# Antibody variants against leucine-rich repeat and death domain-containing protein 1

The target was isoform 2 of leucine-rich repeat and death domain-containing protein 1, represented by this sequence: MTQLKELDISNNAIREIPRNIGELRNLVSLHAYNNQISYLPPSLLSLNDLQQLNLSGNNLTALPSAIYNIFSLKEINFDDNPLLRPPVEICKGKQLYTIARYLQRADERDGLQLHS

The starting antibody Fv, numbered sequentially along each chain, was: VH: QVQLVQSGAEVKKPGSSVKVSCKASGGIFSRLIIHWVRQAPGQGLEWMGEIIPFDDYTDYNQRFKGRVTITADESTSTAYMELSSLRSEDTAVYYCARTDWGRGLWAMDIWGQGTLVTVSS VL: DIVMTQTPLSLSVTPGQPASISCRSSQSLKDLVFVHDLHWYLQKPGQSPQLLIYEASKRFSGVPDRFSGSGSGTDFTLKISRVEAEDVGVYYCMQDLQSPHTFGQGTKLEIK

Modelled complex:
């Protein structure tokens, strides 16, 4: 399992990504679209080889602010989620920096300080 | 040391192309936006476009319509700006500048030294 | 394109006196989280531009506290509480809310 490079669990009734997903250290591709996922575990942010992340068609309302620190990411898709933070309009397309700008500024406005 | 170092001055003829390099040191290259800004003699600053090395996203000022191409090489931490079909009014100093979005600073905090491109027949 | 209009275009100041530069944008520069995408740069004679103020009012690291920025929406101001000889150069406001990113025309500050 820790040698796994690709995981496709799309088109199921999954409600949660396992909290230990970060143990799949060699994971390059995660497809989990069309599920009922409402939360992204923090260990997802430990996947330093991750290039493709497809979570479209889930129940996500927010993205973690440090999502942009997965600098290996090349393809992301959060379409068709009831996102409030960032708003859905921010998430369309492949512009992770736009998501990062929104989240960093929203955290600063709300009193969360992410200074280096 | 954090800096942007640009290639040297060039003299070009009308109708030719120029390619200016911008090597970034310090920071994480994939967490930058590299902008290109030019300044004609005695004139103000004009934004030409940008590249985000993270996903090679580019955005160009429509004023240059198809004449500017911006690229990046992550292995050398270097961005390039190529301007084609040069005209005498393209004589300017060309700057690269960075935004370090990984650190949450959303302005051009470091600028290159500038590259003079002279277009004359 | 968002047009950035600076006033004055030229300013001559006695050392130790205050200076004020205005920048107006043709559209609001406030983003969805109420941050203003308005930045101020100084280009000293013979040098590359350098960042002074970002997001309307935040002073960049190493910039003296005699520099301050204010404003919101479409009207922004850069103030220098006490002008020094090293402050000479051309000051630019700049927006990066929308592509293309645009600069004001510049304000040349000189010592008289």
């Amino acid at each position: 399992m820790t040698q796994l490079k690709e995981l496709d669990i799309s088109n199921n009734a999954i409600r949660e990504i396992p909290r230990n997903i970060g143990e799949l250290r060699n994971l390059v591709s995660l497809h989990a679209y069309n599920n009922q996922i409402s939360y992204l575990p923090p260990s997802l942010l430990s996947l330093n080889d991750l290039q493709q992340l497809n979570l479209s068609g889930n129940n996500l309302t927010a993205l973690p602010s440090a999502i942009y620190n997965i600098f290996s990411l090349k393809e992301i898709n959060f379409d068709d989620n009831p996102l409030l933070r960032p708003p859905v309009e921010i998430c369309k397309g492949k512009q992770l920096y736009t998501i990062a700008r929104y989240l960093q500024r929203a955290d600063e406005r709300d009193g969360l300080q992410l200074h280096s | 040391q954090v800096q942007l170092v640009q290639s040297g001055a060039e003299v070009k003829k009308p109708g030719s192309s120029v390619k200016v390099s911008c090597k970034a040191s310090g920071g994480i290259f994939s967490r930058l936006i590299i902008h290109w800004v030019r300044q004609a003699p005695g004139q103000g600053l004009e934004w030409m476009g940008e590249i985000i090395p993270f996903d090679d996203y580019t955005d160009y000022n429509q004023r240059f319509k198809g004449r500017v191409t911006i690229t990046a090489d992550e292995s050398t931490s270097t961005a390039y700006m190529e301007l084609s079909s040069l005209r005498s009014e393209d004589t300017a100093v060309y700057y690269c500048a960075r935004t370090d979005w990984g650190r949450g600073l959303w302005a051009m905090d470091i600028w290159g030294q500038g590259t003079l491109v002279t277009v004359s027949s | 394109d968002i047009v950035m209009t600076q006033t004055p275009l030229s300013l001559s100041v006695t050392p130790g006196q205050p200076a004020s530069i205005s920048c107006r944008s043709s559209q609001s520069l406030k983003d969805l989280v109420f941050v203003h995408d308005l930045h101020w740069y100084l280009q000293k004679p013979g040098q590359s531009p350098q960042l002074l103020i970002y997001e309307a009012s935040k002073r960049f690291s190493g910039v003296p506290d005699r520099f301050s920025g204010s404003g919101s929406g479409t009207d922004f101001t850069l103030k220098i509480s006490r002008v020094e000889a090293e402050d000479v150069g051309v000051y630019y406001c700049m927006q990066d809310l929308q592509s293309p990113h645009t600069f004001g025309q510049g304000t040349k500050l000189e010592i008289k």

All structures and shifts in binding described here were computed, not measured.

Step 1. Heavy F54→I was predicted to leave binding about as it was. In CDR-H2, the phenylalanine had rested against target L73 and L96. Isoleucine leaned on target K74 instead, while neighbouring heavy D55 gained a hydrogen bond to the backbone of target L96. The gains and losses may have cancelled, and the starting design remained the current lead.

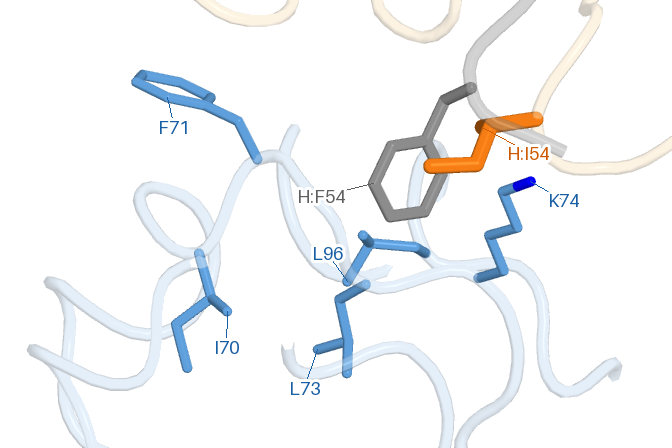
Heavy F54→I, with the old side chain in gray, the new one in orange, and target I70, F71, L73, K74 and L96 in blue. Each close-up shows one of several predicted models, with close polar atoms joined by dashes; the discussion ignores those that don't recur across predictions.

Step 2. For heavy W106→Y, the prediction was a large loss of affinity. This CDR-H3 tryptophan had lain against Y97, A100 and R101 on a target helix and hydrogen-bonded to Q104. The variant could not be placed reliably, but tyrosine's smaller ring probably could not both cover that surface and reach the same hydrogen-bond partner.

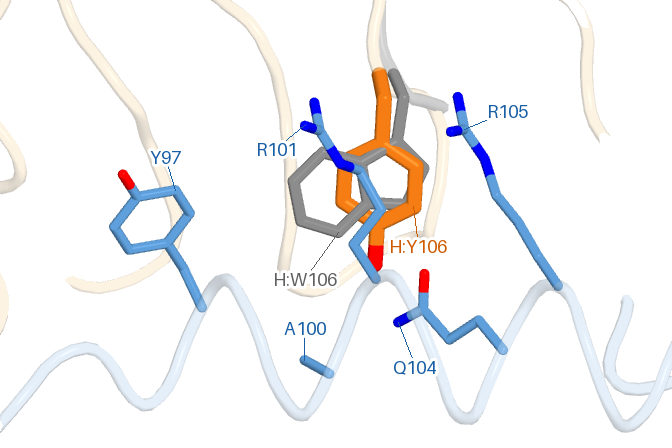
Heavy W106→Y, overlaid on the earlier design's pose, with target Y97, A100, R101, Q104 and R105.

Step 3. Carrying heavy W101→F + light V35→I, the antibody was expected to bind far more weakly than the current lead. Heavy W101 in CDR-H3 had covered target Y97 and A100, its backbone hydrogen-bonding to Q104, while light V35 in CDR-L1 had sat against target R105. Both changes were chemically conservative, yet no trustworthy pose emerged, and their effects could not be separated.

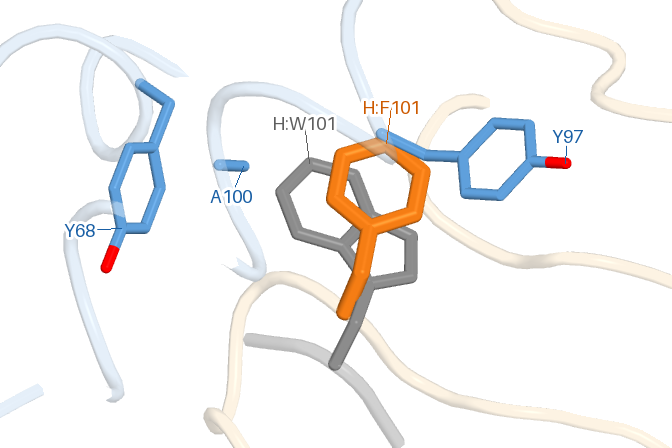
Heavy W101→F beside target Y68, Y97 and A100.

Step 4. With light V35→W, the modelled complex seemed much more loosely bound. Valine had fitted against target R105, whereas the new contacts could not be established. A plausible reading was that the space beside this arginine suited a compact side chain and could not take a bulky double ring.

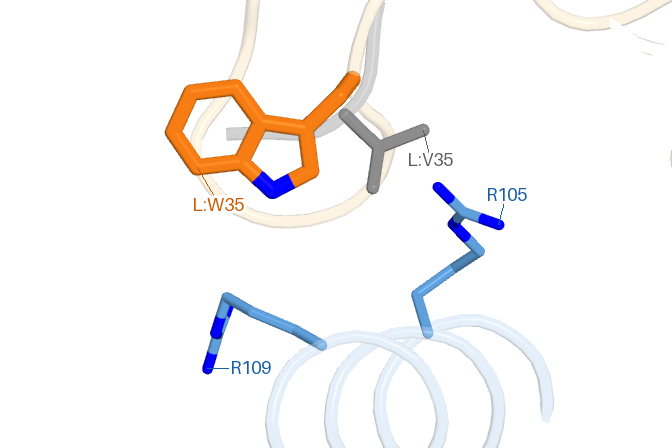
Light V35→W beside target R105 and R109.

Step 5. The antibody with heavy S30→M + heavy W101→L fell far short of the current lead in predicted binding. Heavy S30 in CDR-H1 had only grazed target F71, while heavy W101 had engaged target Y97, A100 and Q104. The variant had no dependable pose. Losing the tryptophan's broad surface was the likelier cause, given step 3, although it was never replaced alone.

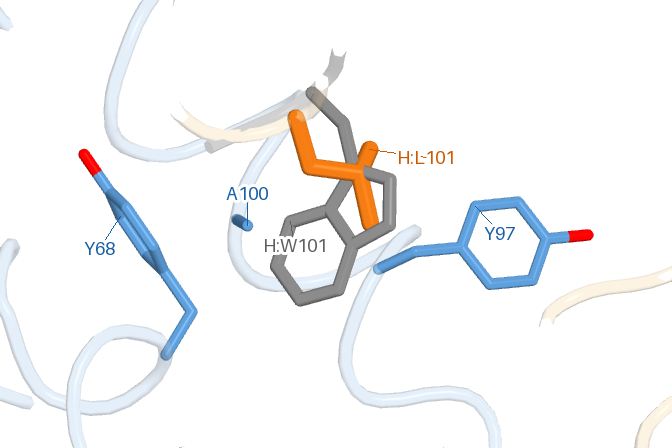
Heavy W101→L, overlaid on the earlier design's pose, with target Y68, Y97 and A100.

Step 6. Light K58→D was predicted to weaken binding sharply. The CDR-L2 lysine had formed a salt bridge with target E108. Although the new arrangement was uncertain, reversing the charge probably turned attraction into repulsion, in a spot where light E55 already stood close to that acidic target residue.

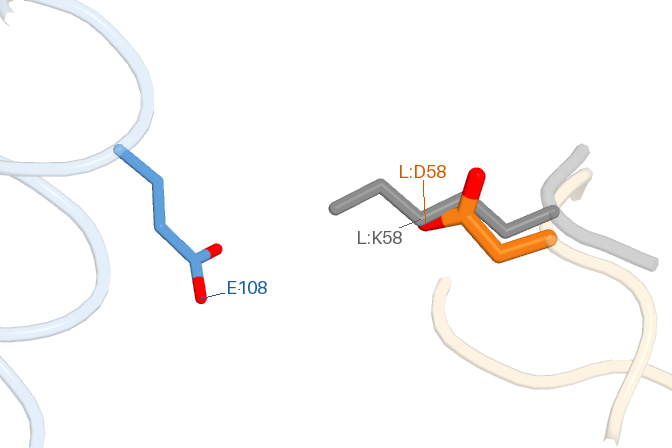
Light K58→D beside target E108.

Step 7. For heavy I33→M + light D37→Y, the computed outcome was a steep drop in affinity. Heavy I33 in CDR-H1 had brushed target Y97, and light D37 in CDR-L1 had made a salt bridge with target R105. Removing that charge pair looked the more costly change, but with two changes and no reliable structure, this remained an inference.

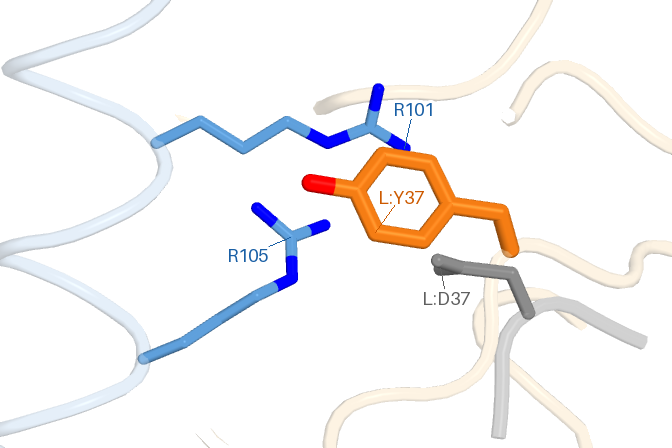
Light D37→Y beside target R101 and R105.

Step 8. Carrying heavy F54→I + heavy W106→Y, the antibody was predicted to be a much weaker binder than the current lead. What replaced the old contacts with target L73, L96 and the Y97–Q104 stretch was unclear. The first change had been neutral alone and the second very damaging, so the missing tryptophan most likely explained the result.

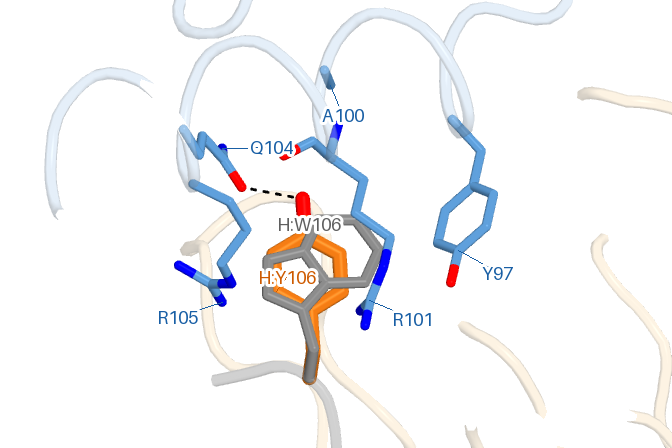
Heavy W106→Y beside target Y97, A100, R101, Q104 and R105.

Step 9. With light F34→G, the modelled complex seemed more tightly bound, and this variant became the current lead. Neither residue touched the target consistently, so direct contacts did not explain the gain. Glycine permits backbone angles that other residues disfavor, and may have helped CDR-L1 settle against the target helix.

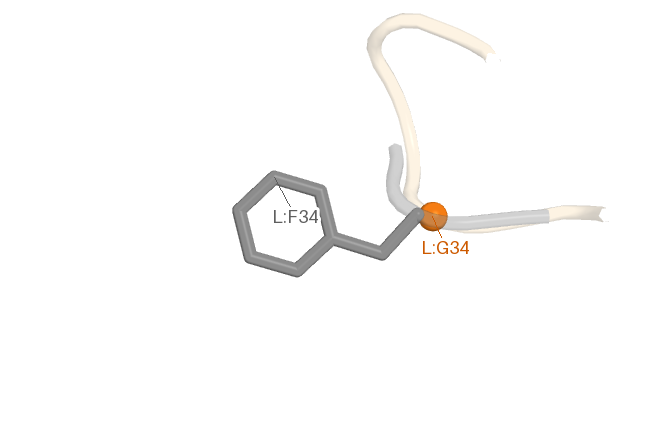
Light F34→G, with no target residue near enough to be drawn.

Step 10. The antibody with heavy I28→W + light V35→E underperformed the current lead in predicted binding. In CDR-H1, tryptophan lay against target F71 as isoleucine had. Glutamate kept valine's contact with target R105 but brought negative charge close to E108. That repulsion may have outweighed a new salt bridge between light D37 and target R101, though the tryptophan could also have contributed.

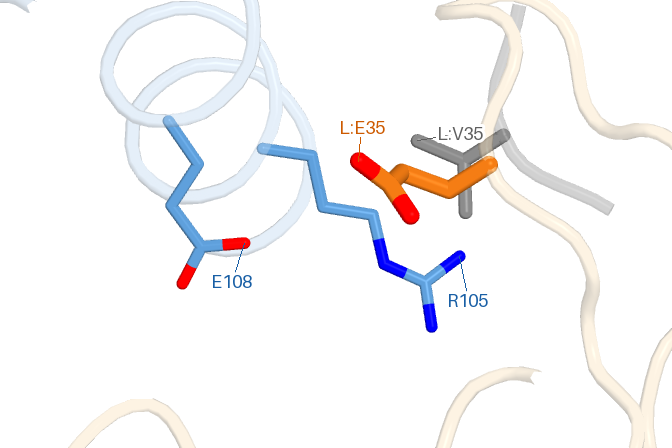
Light V35→E beside target R105 and E108.

Step 11. Heavy F54→W + light V35→D weakened predicted binding. Where phenylalanine had touched target L73, K74 and L96, tryptophan spread across K74, Q95, L96 and Y97 and hydrogen-bonded to the L73 backbone. Aspartate kept valine's contact with target R105 and added salt bridges to R105 and R109. Heavy D55 and light G34 gained hydrogen bonds too. However, the aspartate sat near target E108, and light L32 lost its hold on target I90. Those costs, or crowding by the tryptophan, perhaps outweighed all the added contacts.

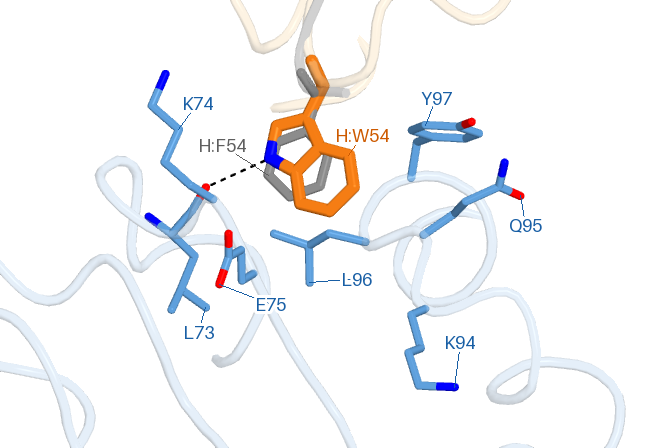
Heavy F54→W beside target L73, K74, E75, K94, Q95, L96 and Y97.

Step 12. For heavy Y57→M, the prediction was essentially unchanged affinity, and the current lead stayed. The CDR-H2 tyrosine had only skimmed target Y97 in that design, and methionine made similarly faint contact with target Q95. Trading one marginal contact for another apparently mattered little.

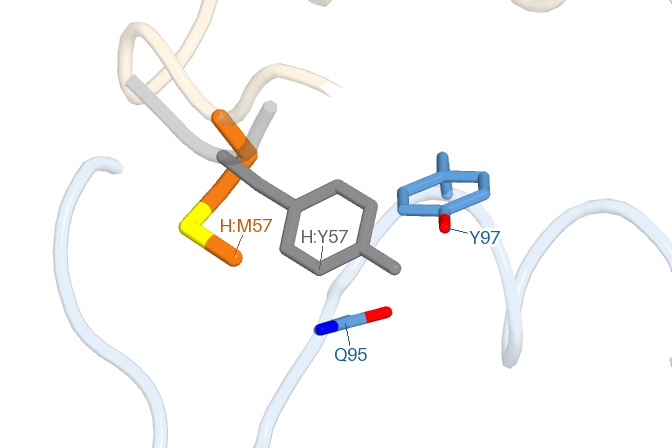
Heavy Y57→M beside target Q95 and Y97.

Step 13. Carrying heavy F54→V, the antibody was expected to bind more strongly than the current lead, and replaced it. Valine just brushed target L73, K74 and L96, where phenylalanine had packed, but heavy D55 now met target Q95 and hydrogen-bonded to the L96 backbone. A smaller residue may have let the loop seat better. Isoleucine had allowed the same hydrogen bond without a gain in step 1, so that bond alone was not a sufficient explanation.

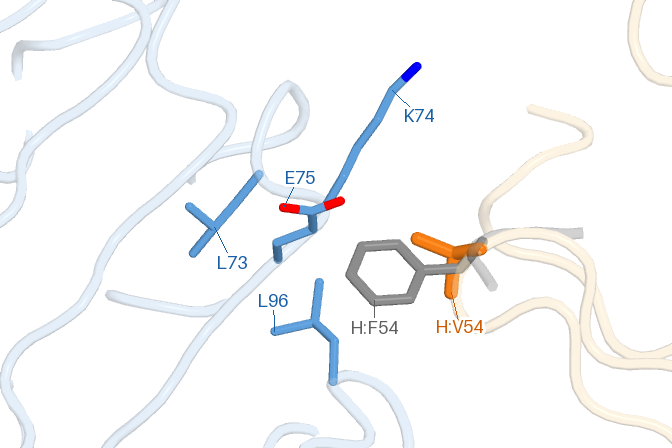
Heavy F54→V beside target L73, K74, E75 and L96.

Step 14. With light H36→D, the modelled complex seemed about as tightly bound as before, and the change was not kept. Neither side chain at this CDR-L1 position made lasting contact with the target. Heavy W106 picked up contact with target A100, to no evident benefit.

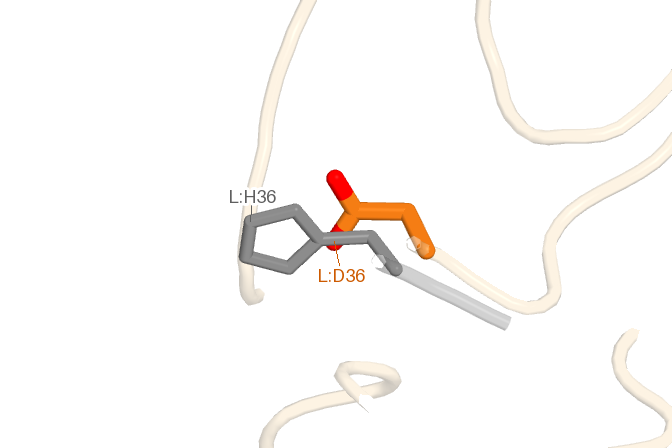
Light H36→D, with no target residue near enough to be drawn.

Step 15. The antibody with heavy Y57→V roughly matched the current lead in predicted binding, so tyrosine stayed. Its ring had rested on target Q95, which valine scarcely reached, and heavy D55 lost its hydrogen bond to the target L96 backbone. Neither interaction therefore appeared essential.

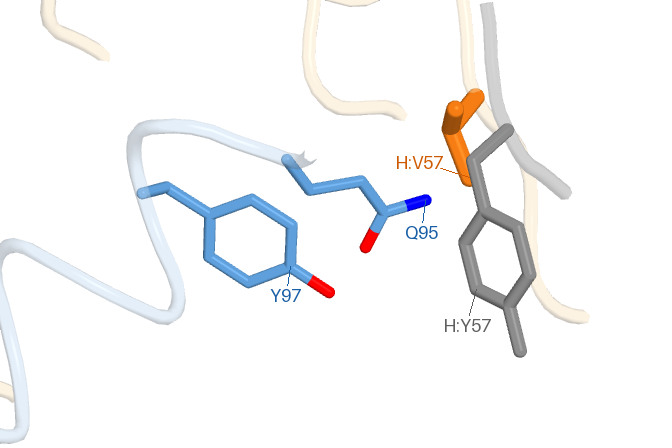
Heavy Y57→V beside target Q95 and Y97.

Step 16. Heavy S30→N + heavy I33→A strengthened predicted binding, and both changes were kept. Asparagine lightly touched target K74, where serine had lacked a steady partner. Alanine grazed target Y97 as isoleucine had, and heavy W106 gained contact with target A100. Trimming the isoleucine may have given CDR-H3 room to settle, but that same contact had brought no gain in step 14, and neither change was tested alone.

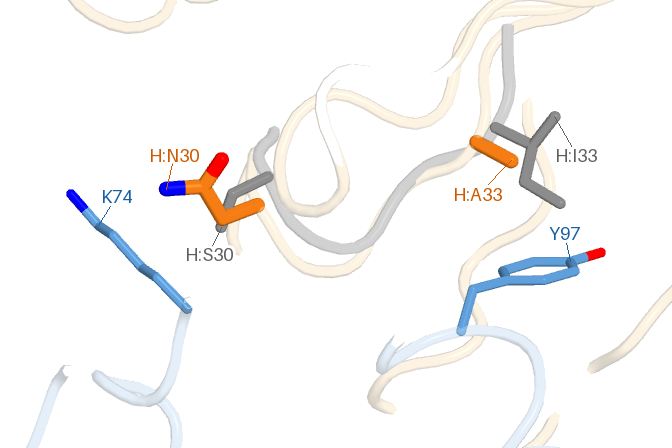
Heavy S30→N + heavy I33→A beside target K74 and Y97.

The best design overall combined heavy S30→N + heavy I33→A + heavy F54→V + light F34→G. It had a confidently modelled interface and was predicted to bind far better than the start.

Its sequence was: VH: QVQLVQSGAEVKKPGSSVKVSCKASGGIFNRLAIHWVRQAPGQGLEWMGEIIPVDDYTDYNQRFKGRVTITADESTSTAYMELSSLRSEDTAVYYCARTDWGRGLWAMDIWGQGTLVTVSS VL: DIVMTQTPLSLSVTPGQPASISCRSSQSLKDLVGVHDLHWYLQKPGQSPQLLIYEASKRFSGVPDRFSGSGSGTDFTLKISRVEAEDVGVYYCMQDLQSPHTFGQGTKLEIK

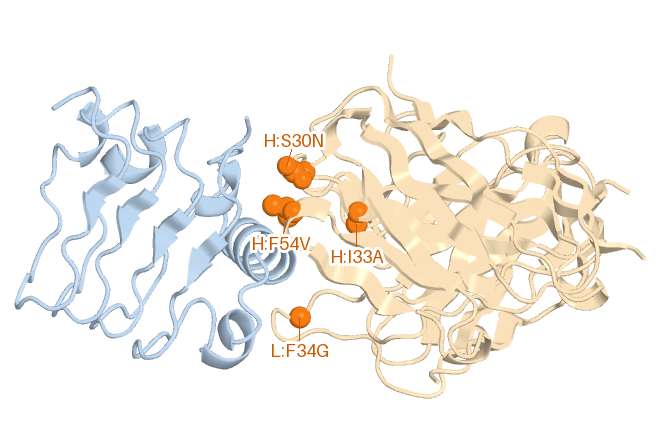
The whole final complex, with the target in pale blue, the antibody in pale orange, and side chains that differ from the start as orange spheres.

The predictions favored a binder that met the target's helix with both large aromatic rings and matching charges. Heavy W101 and W106 covered the patch around target Y97 and A100, and both hydrogen-bonded to Q104. The case for tryptophan was firmest at heavy 106, which was changed alone. Acidic light D31, D37 and E55 surrounded target R105, while basic light K58 paired with target E108. Nonpolar light L32, V33 and V35 supplied the nearby packing.

Around that core, the predictions leaned toward small residues: glycine at light 34, valine at heavy 54, and alanine at heavy 33 when paired with asparagine at heavy 30. In the final model, heavy I28 and R31 held the target loop around F71, heavy I52 rested on target Y97, and heavy D55 hydrogen-bonded to the backbone of target L96 and Y97. Heavy 57 accepted tyrosine, methionine or valine.

The predictions went against every variant that shrank either CDR-H3 tryptophan, removed the charge of light D37, reversed that of light K58, or put a larger or acidic residue at light 35. Several of those changes were only seen in pairs, so their individual costs remained uncertain. Extra contacts alone were no guarantee of better predicted binding.